# Mutating a Minibinder Against the Resolvase RecU

Our target was the Holliday junction resolvase RecU from Sebaldella: MQKVVNKMNVGKRFEADIKASVPQNILFYRFKDSANFGGANAGEFSRFTPRNVCDCFMFKAPYLYLLELKTTQGKTYSLNKSAYNQLESFKKLGDFENSVKAFIINFRELEKTYLVTTHELEKFLLRTGKKSIKAIECAEIGILINQKKLRTNYRYEIEDIFNLDKEHQVLKLFKENY

We began with this 74-residue minibinder: GFTELEVEILGRLFFRIGLYNLDNRPSDLTDDEYFNLVVEELGRSVHDQNPRLFTKEDAKRVVKKAKEFYEEWK

Backbone model:
Amino acid sequence: MQKVVNKMNVGKRFEADIKASVPQNILFYRFKDSANFGGANAGEFSRFTPRNVCDCFMFKAPYLYLLELKTTQGKTYSLNKSAYNQLESFKKLGDFENSVKAFIINFRELEKTYLVTTHELEKFLLRTGKKSIKAIECAEIGILINQKKLRTNYRYEIEDIFNLDKEHQVLKLFKENY
Amino acid sequence: GFTELEVEILGRLFFRIGLYNLDNRPSDLTDDEYFNLVVEELGRSVHDQNPRLFTKEDAKRVVKKAKEFYEEWK
């Protein structure tokens, strides 16, 4: 076996660990696993399935998170074309009641993971002129998701993004149109 | 089972992402056939991914709500 690290598998591992971390009282749905109706009219049937808006949603009433899952090795998450396309997709979806659009950004070297709403992320990028965000900046504008290392995997305290102080800024986004 | 609030929030989501949209109905399906296929697909895809039971009846309630939002928007 070659010693080359398969970089594409780290994203899948992060997604799998997130899914495995979701407790039974939170509804999880991965958009990329939506079924398609294929066959002779595959193009016609492809419009039948839900649009692939983002990686997943997590729902614990009355809170619905629409989530993009990102992992990076170092201390800085650099937004690539895929990340900007995701921000555009979220803008096209628009804001609606009970929902918040966010990135969950995993900093592997630091063993730190943060939820950063698209509202805060876009405000940060505009204010700073940057095309990247550091873990320490995510800590300032986002929500820490605690994690525990197992033998080969991580588990994430998903409840951390639902069990917020009642005055937390994110809860305002669920109730208000921004 | 799912509460009415939960059905409403999920229904709005699935309406917003285009789960139920007559512009996407295959030309050889009636409205009822289209509705039933959407219910079957949602039920299967959500059920397969969740430790919380999501039945065909839960899917039907969510798709019905999504259809209501679609009709109101249209």

Two binder helices lay across the site, which included the target's strand residues Leu27, Tyr29, Phe57 and Phe59 and loop residues such as Phe48 and Phe96. All structures and binding effects here were computed, and would need experiments to confirm them. Mutations always refer to the binder, and each was made on the best design so far, the working design.

## 1. Glutamate 6 to leucine

We started in the first helix, where Glu6 rested against the target's Phe59 and Ala61. According to the prediction, the leucine variant bound worse than the starting design. Leucine kept only Phe59, and binder Leu10 lost two contacts, so the extra hydrophobicity may have come at the cost of neighboring packing.

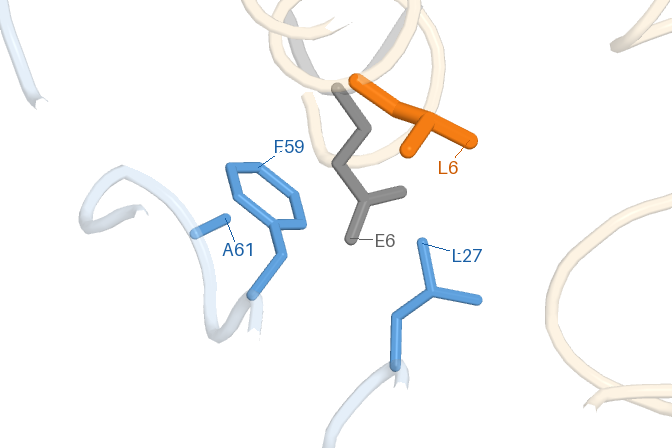
Glutamate 6 to leucine near target Leu27, Phe59 and Ala61, with the old side chain gray, the new one orange and target residues blue. Each close-up shows one of several predicted models, with close polar atoms joined by dashes; only those that persist from model to model count as bonds in the text.

## 2. Phenylalanine 14 to alanine, isoleucine 17 to aspartate

Phe14 touched the target's Phe57, while Ile17 lay against its Phe31, Pro50 and Val53. The variant's predicted grip was far looser than before. Alanine made no steady contact, and aspartate lost Pro50 while adding hydrogen bonds to the target's backbone. Those bonds probably could not repay the lost nonpolar surface, though we could not separate the two mutations.

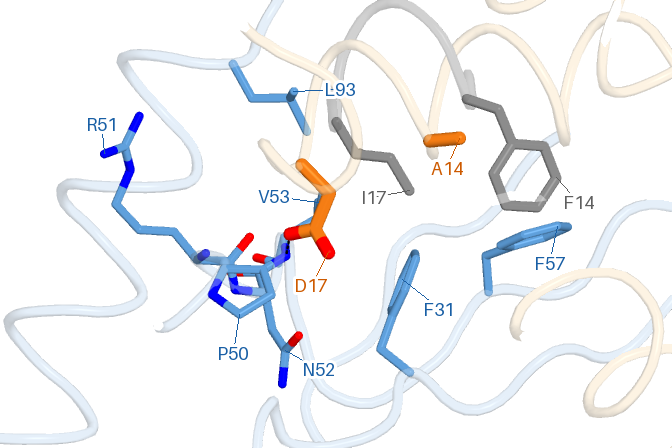
Phenylalanine 14 to alanine and isoleucine 17 to aspartate, with target Phe31, Pro50, Val53 and Phe57.

## 3. Leucine 10 to tyrosine

Leu10 sat against the target's Leu27, Phe57 and Phe59. Our model estimated that tyrosine diminished binding. It touched the same three residues, so the contacts offered little explanation. Perhaps this hydrophobic patch suited leucine's size and shape better.

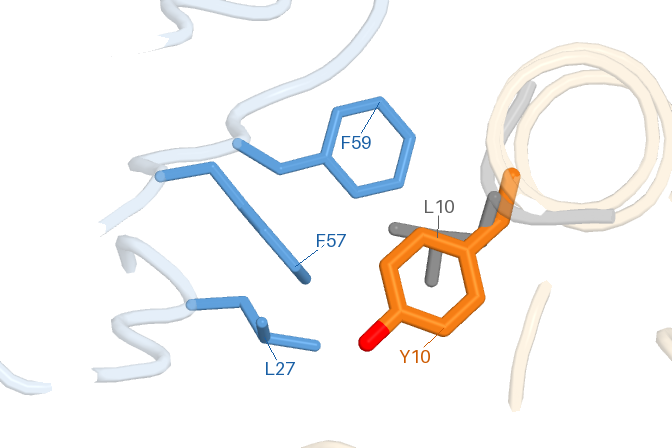
Leucine 10 to tyrosine beside target Leu27, Phe57 and Phe59.

## 4. Serine 45 to aspartate

Over in the second helix, Ser45 touched and hydrogen-bonded to the target's Tyr29. The aspartate variant was predicted to bind better. It preserved that bond and added a salt bridge to target Lys32, a charge pairing that plausibly explained the gain. This became the working design.

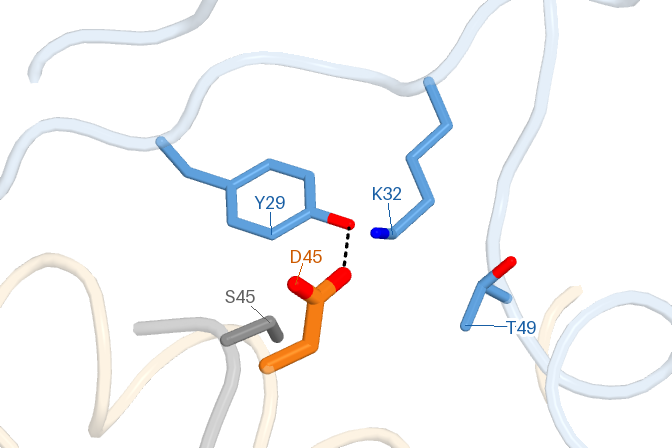
Serine 45 to aspartate with target Tyr29, Lys32 and Thr49.

## 5. Leucine 10 to glutamate, leucine 19 to methionine

Leu10 occupied the hydrophobic patch we just saw, whereas Leu19 only grazed target residues Phe48 to Pro50. The computed grip was far looser, and the model could not place the binder with confidence. Burying a charge among nonpolar side chains was a likely culprit, but methionine was never tested alone.

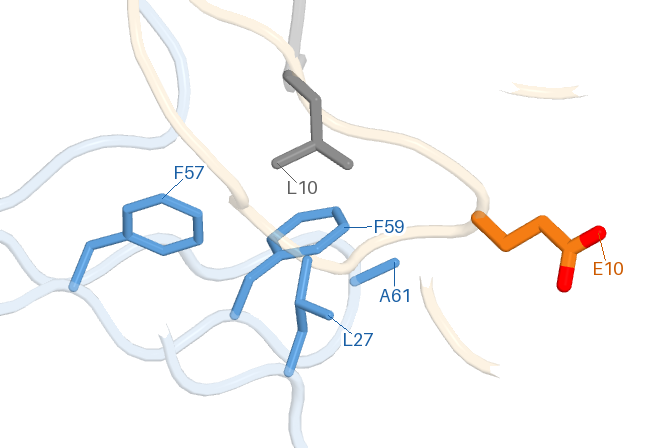
Leucine 10 to glutamate, overlaid on the earlier pose, with target Leu27, Phe57 and Phe59.

## 6. Glutamate 4 to aspartate, arginine 16 to histidine

Glu4 had no steady partner on the target; Arg16 leaned on target Phe96 and hydrogen-bonded to the backbone of Leu93. Our model estimated that the pair left binding about the same. Aspartate also stayed clear, and histidine kept Phe96 without the bond, suggesting that the bond was dispensable. We kept the working design.

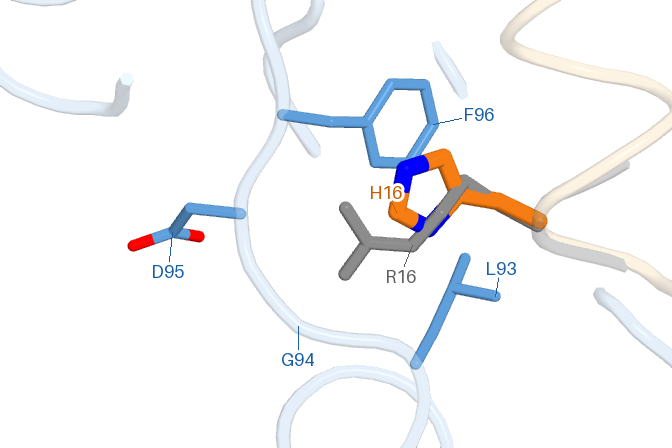
Arginine 16 to histidine near target Leu93 and Phe96.

## 7. Glutamate 41 to isoleucine, valine 46 to serine

Glu41 touched the target's Phe45 and Phe48, and Val46 its Tyr29. According to the prediction, this variant bound worse than the working design. Isoleucine held only Phe45, serine made no lasting contact, and binder Asp45 lost its salt bridge. Either mutation could have been responsible.

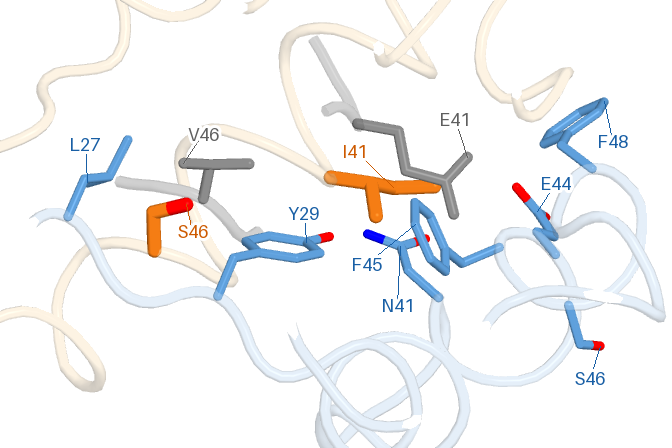
Glutamate 41 to isoleucine and valine 46 to serine, with target Tyr29, Phe45 and Phe48.

## 8. Leucine 10 to valine, glutamine 49 to tyrosine

Leu10 had its three hydrophobic partners, while Gln49 touched the target's Tyr29 and Arg30 and hydrogen-bonded to the latter's backbone. The modelled grip was far looser. The binder shifted, valine reached only Phe59, and tyrosine merely brushed target Lys19. Two anchors had apparently been disturbed at once.

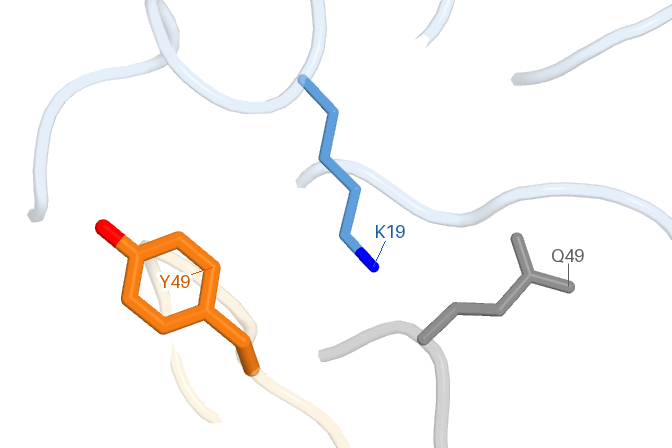
Glutamine 49 to tyrosine near target Lys19, with the old binder overlaid on the new pose.

## 9. Arginine 16 to lysine

Arg16, you will recall, contacted the target's Phe96 and the backbone of Leu93. Our model estimated that lysine made essentially no difference to binding. Like histidine, it kept Phe96 and gave up the hydrogen bond, again suggesting that arginine was not essential. The working design stayed as it was.

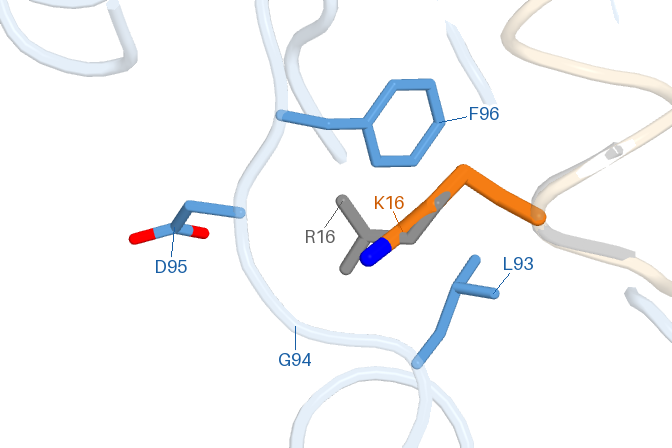
Arginine 16 to lysine beside target Leu93 and Phe96.

## 10. Valine 46 to threonine, glutamine 49 to arginine

Both original residues rested on the target's Tyr29, and Gln49 also bonded to the backbone of Arg30. The variant was predicted to bind worse. In a shifted pose, threonine hydrogen-bonded to target Lys32, arginine found no steady partner, and binder Asp45 left Tyr29. Together, the mutations seemed to unseat this end of the helix.

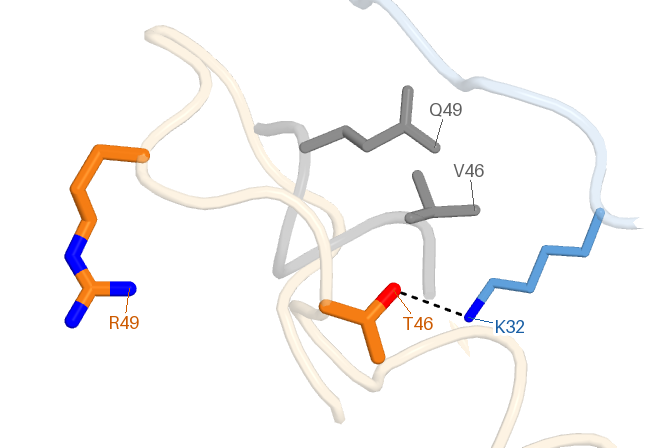
Valine 46 to threonine and glutamine 49 to arginine near target Lys32, with the old binder overlaid on the new pose.

## 11. Isoleucine 9 to valine, glutamate 41 to aspartate

Ile9 contacted the target's Phe59, Pro62, Leu64 and Asn98, and Glu41 its Phe45 and Phe48. The predicted grip was about as tight as before. Valine lost only Pro62, while aspartate traded Phe45 for Ser46 and hydrogen-bonded to the target's backbone at Arg47 and Phe48. Small losses and gains may have cancelled; neither mutation was kept.

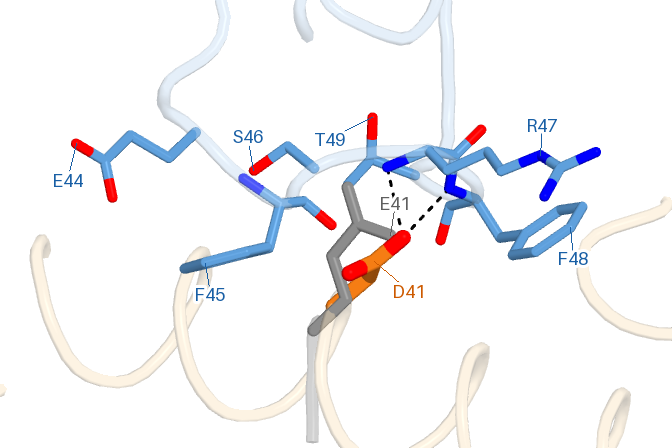
Glutamate 41 to aspartate along the target loop from Glu44 to Thr49.

## 12. Arginine 44 to leucine

Arg44, in the second helix, made no consistent contact with the target. Our model estimated that leucine did not appreciably change binding. It found no partner either, presumably because the position lay outside the interface, and we left it behind.

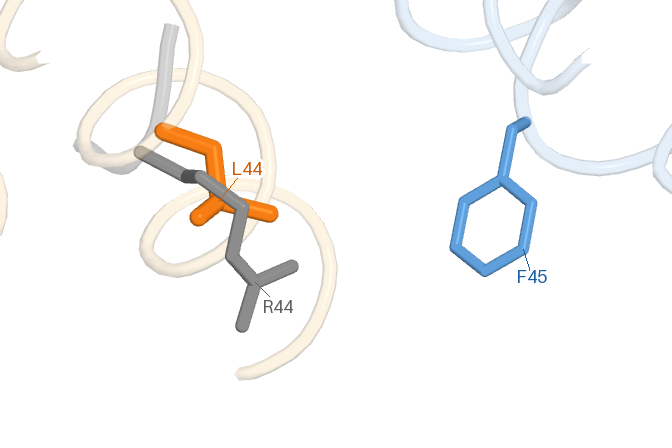
Arginine 44 to leucine with target Phe45.

## 13. Phenylalanine 2 to leucine, arginine 52 to lysine

Both residues sat in loops, Phe2 against the target's Leu27 and Arg52 hydrogen-bonded to its Gln24. According to the prediction, the variant bound better, and it became the working design. Curiously, neither new residue steadily touched the target. The binder shifted, bringing its Tyr20 against target Arg51 and Val53 while its Leu10 and Phe14 left target Phe57. The benefit may have come from that repositioning, though the contacts did not reveal which mutation caused it.

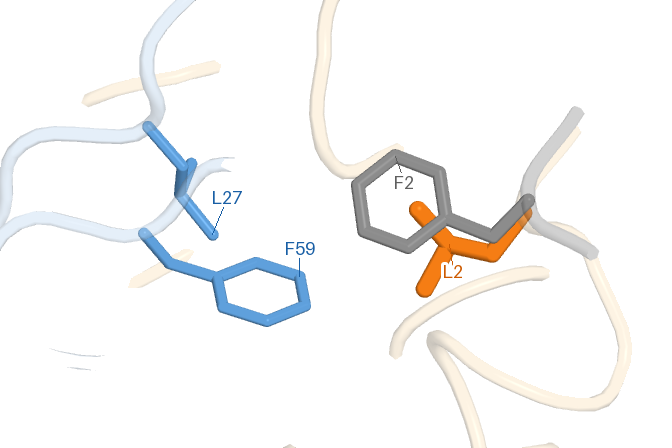
Phenylalanine 2 to leucine near target Leu27 and Phe59.

## 14. Glutamine 49 to tryptophan

In the new pose, Gln49 still touched the target's Tyr29 and bonded to the backbone of Arg30. The tryptophan variant's computed grip was looser. Its ring met target Lys19, Phe28 and Arg30, but the hydrogen bond vanished and binder Tyr20 lost its recently gained contacts. Tyrosine and arginine had also lost that bond, suggesting that glutamine's slim amide fitted here particularly well.

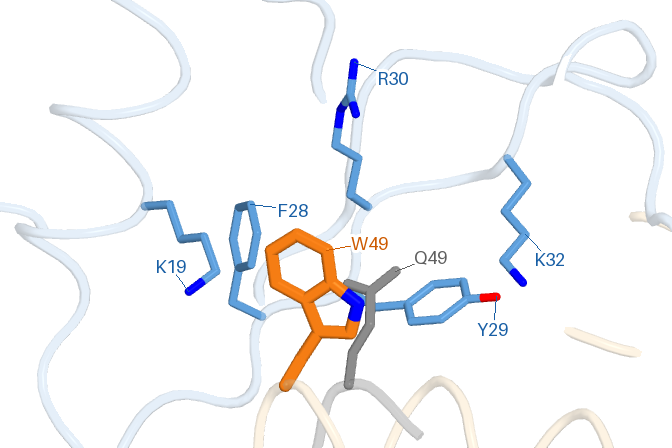
Glutamine 49 to tryptophan among target Lys19, Phe28, Tyr29 and Arg30.

## 15. Aspartate 23 to glutamate, proline 26 to aspartate

In the loop between the helices, Asp23 formed a salt bridge with the target's Lys92, and Pro26 lay against its Phe48. Our model estimated that binding was roughly unchanged. Both replacements only skimmed the target, so these contacts probably contributed little. Neither mutation was carried forward.

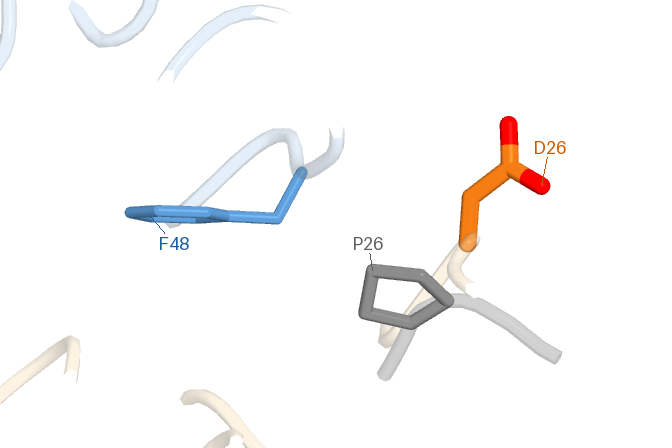
Proline 26 to aspartate beside target Phe48.

## What the predictions favored

The best design overall was design 13, carrying serine 45 to aspartate, phenylalanine 2 to leucine and arginine 52 to lysine. Its interface was modelled with confidence, and it was predicted to bind far better than the start.

Here is its sequence: GLTELEVEILGRLFFRIGLYNLDNRPSDLTDDEYFNLVVEELGRDVHDQNPKLFTKEDAKRVVKKAKEFYEEWK

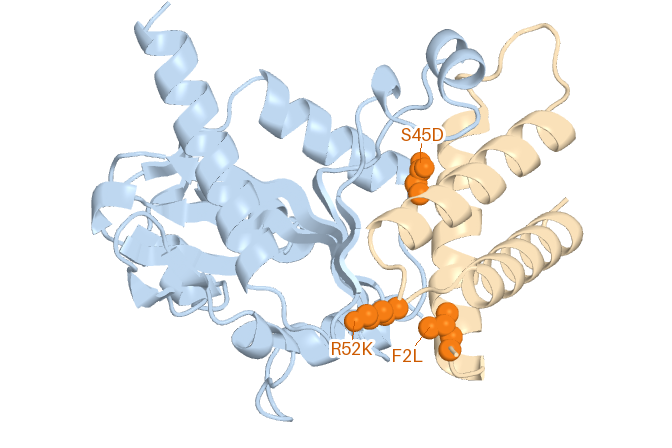
The final complex, with the target pale blue, the binder pale orange and the mutated side chains as orange spheres.

So what did this target want? The predictions favored a nonpolar face on the binder's first helix, with Ile9, Leu10, Leu13 and Ile17 covering the target's Leu27, Phe31, Phe57, Phe59 and Leu64. Leucine fared best of the residues tried at position 10, and glutamate beat leucine at 6. In the final pose, binder Tyr20 added an aromatic contact with target Arg51 and Val53.

On the second helix, they favored aspartate at 45, nonpolar valine at 46 and glutamine at 49, all gathered around target Tyr29, with glutamine bonding to the backbone of Arg30. Aspartate's salt bridge to target Lys32 was absent from the final pose, so it may not be essential. Binder positions 4, 16, 23, 26 and 44 tolerated the substitutions tried.

The predictions argued against bulkier residues at 10 or 49 and, on the less certain evidence of paired mutations, against acidic residues at 10 or 17, alanine at 14 and polar residues at 46.